Reading substitutions in a nanobody against an HMA domain-containing protein

Target, an HMA domain-containing protein from a Deltaproteobacteria bacterium: MPRYLHGSRRNMRPIAIVPRPGHDIGIELHDAATCLRNAGIDAHNAASGRAFALIWVDDENVLNAVETLRIAGFQATALTETDVPH

Starting nanobody: QVKLEESGGGLVQAGRSLRLSCAASEHTFGLYTMGWFRQAPGKERESVAVILFNGSLTSYADSVKGRFTISRDNAKKTLYLQMNSLKPEDTAVYYCAAESFDEDGETSWGQGTQVTVSS

Folding the sequences together gives this model.
Amino acid sequence: MPRYLHGSRRNMRPIAIVPRPGHDIGIELHDAATCLRNAGIDAHNAASGRAFALIWVDDENVLNAVETLRIAGFQATALTETDVPH
Amino acid sequence: QVKLEESGGGLVQAGRSLRLSCAASEHTFGLYTMGWFRQAPGKERESVAVILFNGSLTSYADSVKGRFTISRDNAKKTLYLQMNSLKPEDTAVYYCAAESFDEDGETSWGQGTQVTVSS
């Protein structure tokens, strides 16, 4: 299992951050992490590619984190357990 | 870099279903987190659904929850988007993307497939 996904085994949940058109994903991830920190929401891990990034938060903070990020203008969604077998 | 090819788009009446496929040419497909994105005329590109490399976790845009299902078949190196109860506002070009995160951070995008939903 990739190291950046170990958080999902500890009651943590990844939030996907998709960069707005014309925005650099590295800057988007940094700004998103800063937004969460300013709101008092711990981010435990992050991974960035070029299309989207993942930020891991505690399960109890997931809804608050997504709402906080969306209010700040980020395209953020939480990943949850898949209903269909893979 | 992984080569991605979308298929399954077309013109469809509202209330009907379509299934999009994204075929990958890469032997390490199971290491990629993947997603479907769409861009409608006059709008910015938005995320539709994301699925982890092993399929265990998914996310959906609020506008498609309950109607769309993302899935993957790692043995066939294929990503799917089942789109049920289609609405005119689902009209867009749909793109698949693959992101490994753990090697070089390179992202691959497909060429896009048009979905048009008529009322």

The site centred on a strand surface around target F52, with the neighbouring loops. In the starting model, binder CDR2 ran along target L79 to T82, while CDR3 reached target A47 to A51 and laid F101 against target Y4, F52 and L54. Numbering is sequential along each chain, with no antibody scheme. Every structure and binding outcome here was computed, and none was measured.

Each variant was compared with the parent sequence, meaning the best design up to that point.

T58S in CDR2 gave a large predicted gain. Binder T58 had made a backbone hydrogen bond with target T80 and rested against T82. Serine kept that bond and hydrogen-bonded to T82, perhaps because losing the methyl group let the hydroxyl settle into place. This became the parent sequence.

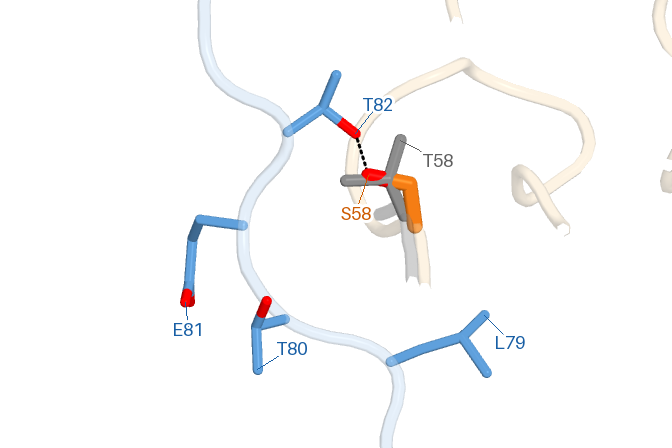
T58S beside target L79 to T82, with the old side chain in gray, the new one in orange and target residues in blue. Each close-up shows one of several predicted models, with close polar atoms joined by dashes; the text counts only contacts that most of the models share.

T33L+L52S came out ahead in the prediction. In CDR1, leucine traded threonine's hydrogen bond to target Y4 for wider nonpolar contact, adding A16 and L79 to F52. The smaller S52 in CDR2 still met target L79. The pose also shifted, bringing binder S47 to target Q75 and binder V50 to V18 and T77, so neither substitution can be credited alone. Both were carried forward.

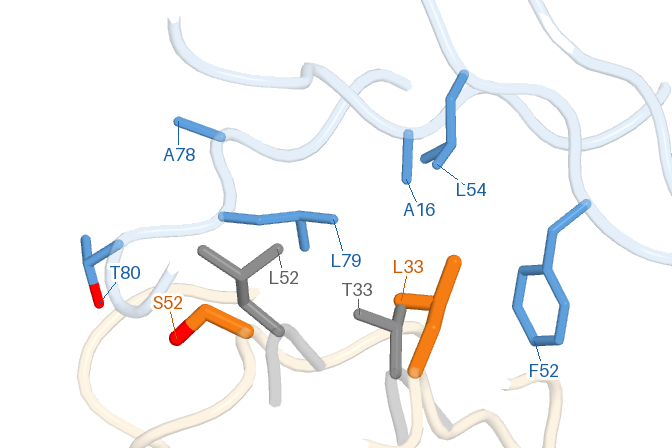
T33L+L52S near target A16, F52 and L79, with the old binder overlaid on the new pose.

I51N+S56R+L57F was far less likely to bind, by the model. Binder I51 had only grazed target L79, S56 had no consistent partner, and L57 had leaned on target A78. The variant could not be placed reliably, so its contacts offer no explanation, though position 51 usually helps support CDR2 from inside.

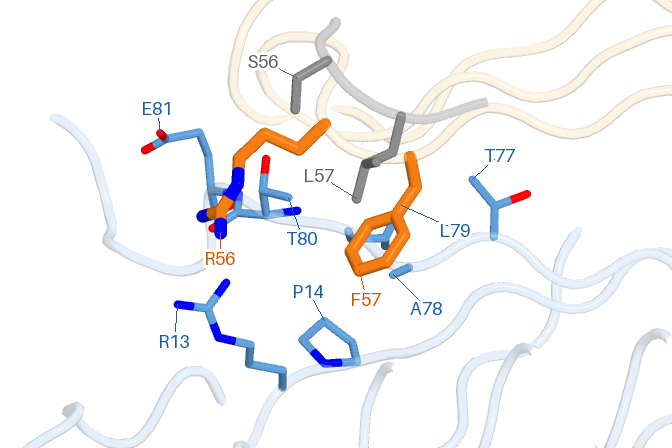
L57F and S56R near target T77 to E81, with the variant overlaid on the earlier pose.

S52V+S58D+G105F fell far behind in the prediction. Binder S52 had touched target L79, the S58 backbone had bonded to R70, and G105 had skirted G49 and R50. No dependable pose emerged, leaving it unclear whether the added bulk or the charge mattered.

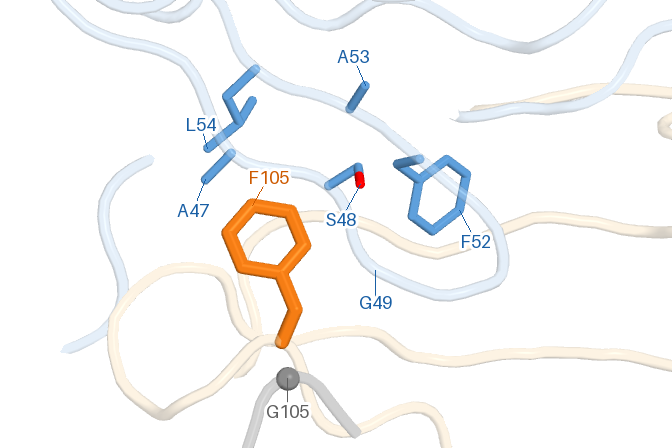
G105F near target A47, S48, G49 and F52.

S52T alone produced a large predicted loss. Threonine kept the contact with target L79 and even added a hydrogen bond to D83, but the pose moved, and binder L33 came away from target A16 and L79. A branched side chain at 52 may fit poorly enough to displace its neighbours, a cost the new bond apparently did not repay.

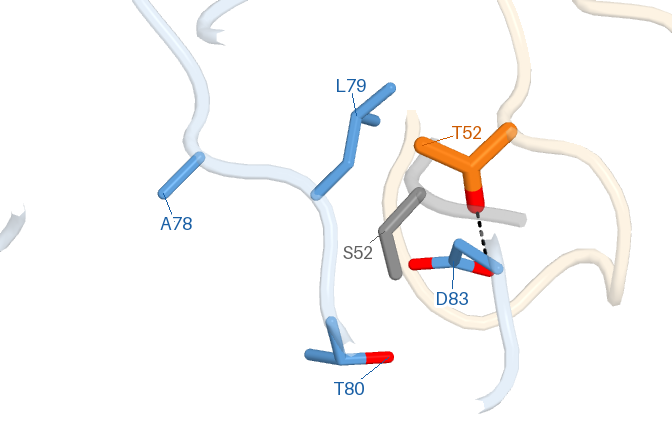
S52T beside target L79, T80 and D83.

F53E+S56T+L57S was computed to be unfavorable. Binder F53 had lain against target Y4 and L79, whereas glutamate hardly reached T82. Serine at 57 replaced nonpolar contact with target A78 by a bond to its backbone, and position 56 stayed unengaged. Giving up hydrophobic cover is a plausible cause, though no substitution was isolated.

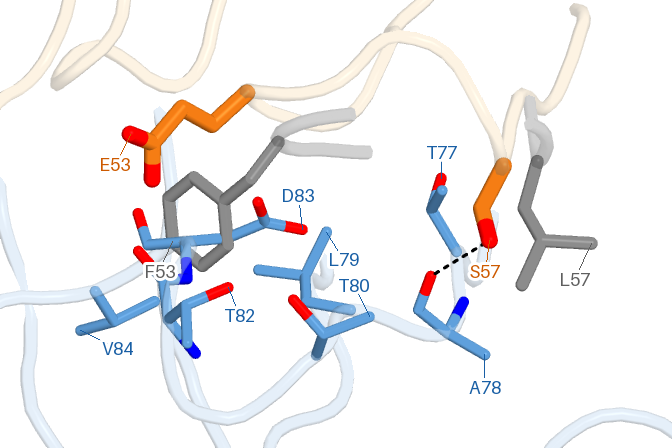
F53E and L57S near target A78, L79 and T82.

With F53H+S59D+E103Q came a large predicted loss. It replaced the binder phenylalanine that met target Y4 and L79, along with the serine that bonded to target Q75 and T77; binder E103 had no regular contact. The model found no trustworthy arrangement to show what the new residues did.

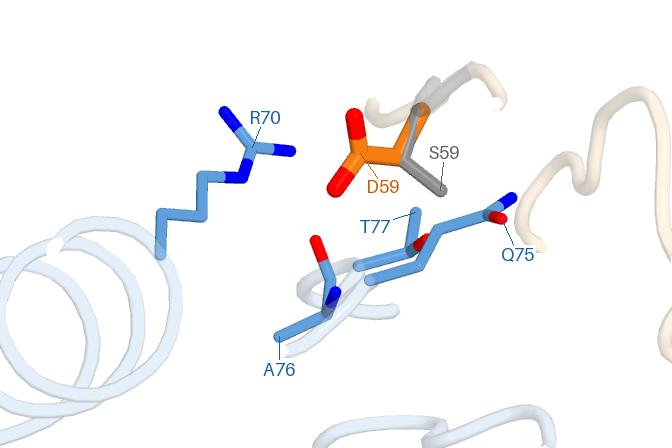
S59D near target R70, Q75 and T77, with the variant overlaid on the earlier pose.

S59D+T107Y came out far behind in the prediction. Binder D59 formed a salt bridge with target R70 and retained the bond to T77, but lost the one to Q75. In CDR3, tyrosine at 107 only brushed target R50, adding nothing over threonine. Binder L57 also left target A78, and S52 left L79, so the salt bridge may have come at the expense of CDR2's fit.

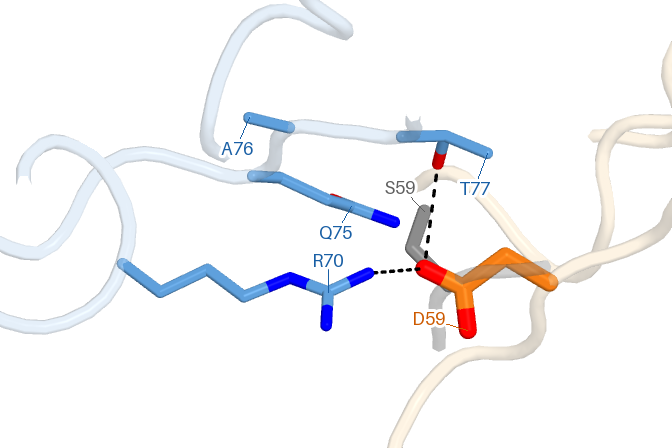
S59D beside target R70, Q75 and T77.

G105E left the prediction about level. The binder glycine had been at the fringe of target G49 and R50, and glutamate found no lasting partner, as would fit a side chain facing solvent. The parent sequence stayed as it was.

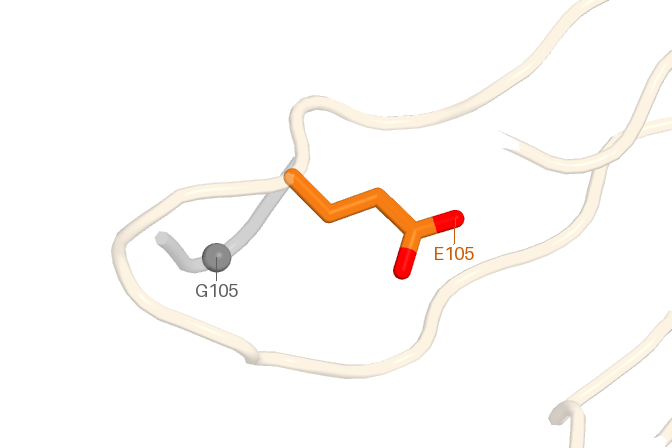
G105E, with the old binder overlaid on the new pose and no target residue near enough to draw.

S100Y+D102G+G105E, all in CDR3, was more likely to bind, by the model. Binder positions 100 and 102 remained only loosely near target M1 and P2, but E105 now rested against S48 and G49. Binder E99 gained a bond to the backbone of target A51, and F101 gained contact with Y4, although some contacts outside CDR3 were lost. Since G105E alone was neutral, the gain seems to need one or both of the other substitutions, perhaps through glycine letting the loop bend differently. This became the parent sequence.

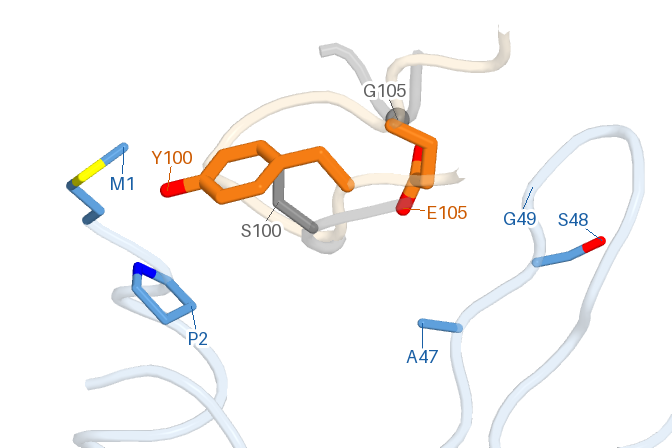
G105E and S100Y near target M1, P2, S48 and G49.

V50N was computed to be strongly unfavorable. Binder V50 had sat against target F52. Asparagine kept that contact and added a hydrogen bond to T77, while binder S59 lost its bond to Q75. An amide is costly to strip of water, which may make it a poor substitute for valine beside an aromatic ring.

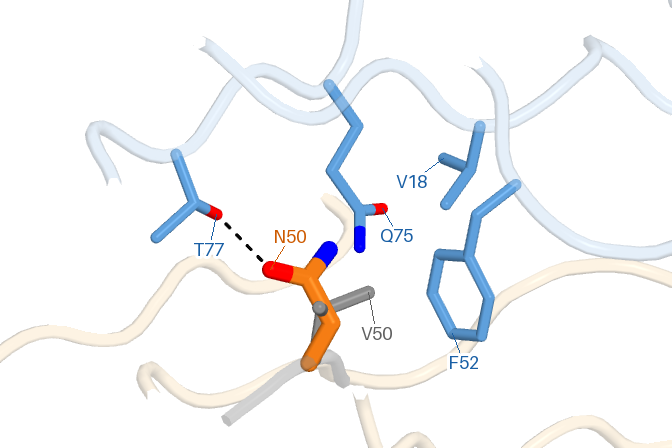
V50N among target V18, F52, Q75 and T77.

F53L made binding far less likely, by the model. In this parent sequence, binder F53 covered target L79, D83 and V84, with a backbone bond to D83. Leucine retained only L79, and binder S59 lost bonds to target Q75 and T77. Hydrophobicity alone seems insufficient here; the ring's reach and flat shape may help hold CDR2 in place.

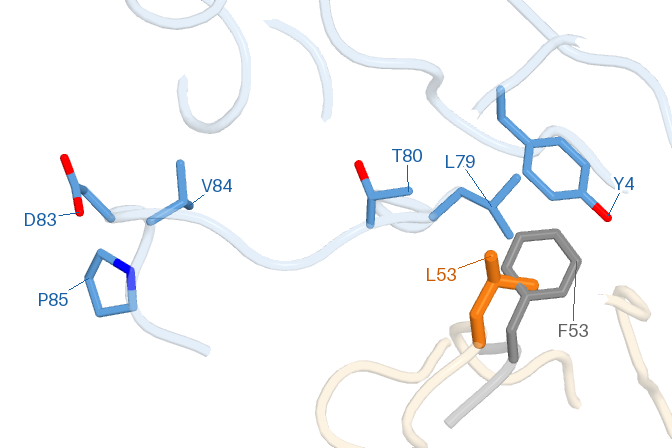
F53L beside target L79, D83 and V84.

G35K+S52P+F53L also brought a large predicted loss, and the model could not settle on a complex. Binder G35 had been just within reach of target F52, and S52 had bonded to D83. Proline has no hydroxyl for that bond, and lysine demands much more room than glycine, but F53L had already fared badly alone, so their share is unknown.

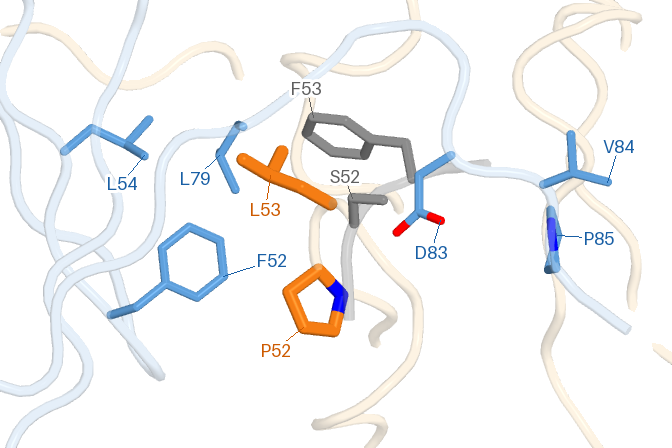
F53L and S52P near target L79, D83 and V84.

G35P+F53Y finished far behind in the prediction. Proline reached target A51, but tyrosine only skimmed T82 and D83, giving up phenylalanine's hold on L79 and V84. The pose shifted, and binder F37 and S47 left target F52 and V18, respectively. Either proline distorting its strand or the added hydroxyl could be responsible.

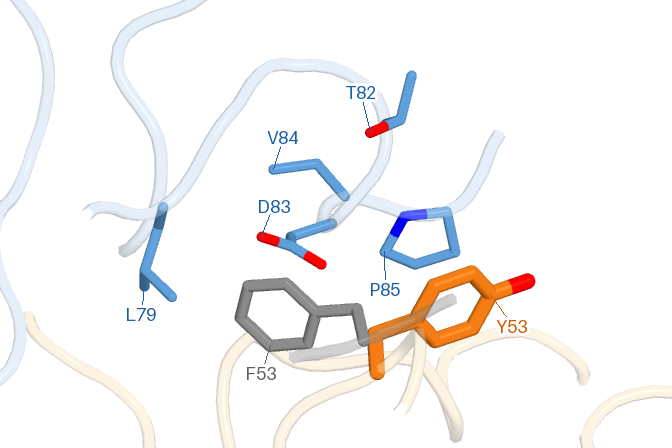
F53Y near target L79, T82, D83 and V84.

S59D by itself was a predicted loss. Binder S59 had hydrogen-bonded to target Q75 and T77, whereas aspartate kept only a salt bridge with R70. Every variant containing this substitution fell behind, suggesting that a small hydroxyl fitted to the target's surface is worth more here than an exposed charge pair.

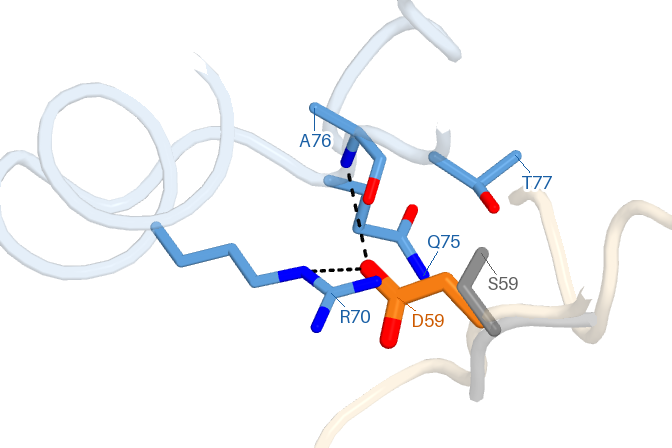
S59D beside target R70, Q75 and T77.

L33F+T107H was computed to be highly unfavorable. Binder L33 had bridged target F52 and L79, and T107 had lain against R50, bonding to its backbone. Larger rings might crowd either spot, but without a credible pose that remains a guess.

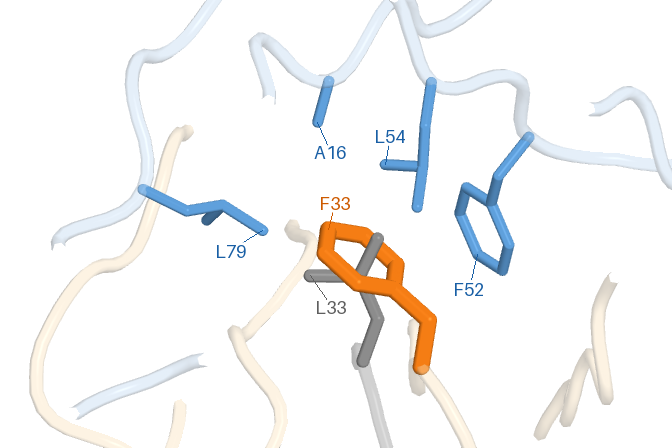
L33F near target A16, F52, L54 and L79.

The best design overall carried T33L+L52S+T58S+S100Y+D102G+G105E. It came out far ahead of the start in the prediction, with moderate confidence in its modelled interface.

Final nanobody: QVKLEESGGGLVQAGRSLRLSCAASEHTFGLYLMGWFRQAPGKERESVAVISFNGSLSSYADSVKGRFTISRDNAKKTLYLQMNSLKPEDTAVYYCAAEYFGEDEETSWGQGTQVTVSS

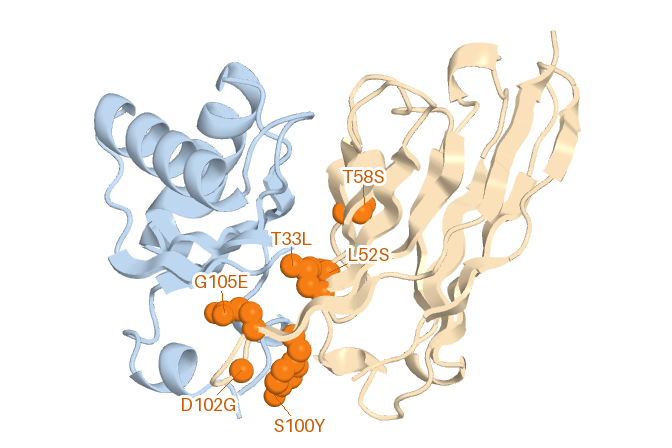
The final complex, with the target in pale blue, the binder in pale orange and side chains differing from the start as orange spheres.

For this target, the predictions favor nonpolar cover over its F52 and L79. Binder L33 spanned both, F37 and V50 met F52, and F53 extended from L79 to V84. In CDR3, binder F101 covered target Y4, F52 and L54, while E99 and T107 bonded to the backbone of the loop around target R50. Binder F37, E99 and F101 were never varied, so their importance rests on contacts alone.

Around that patch, the predictions favor small hydroxyl side chains: binder S52 for target D83, and S59 for Q75 and T77. Serine also beat threonine at 58, although that residue was not among the final design's main contacts. The CDR3 substitutions at 100, 102 and 105 are best taken as a set.

The clearest things to avoid, by the model, are threonine at binder 52, asparagine at 50, leucine at 53 and aspartate at 59. Other replacements of F53, and larger residues at 35 or 107, also fell behind, but only in combinations. A new hydrogen bond or salt bridge repeatedly accompanied a predicted loss, so each should be weighed against the contacts it displaces.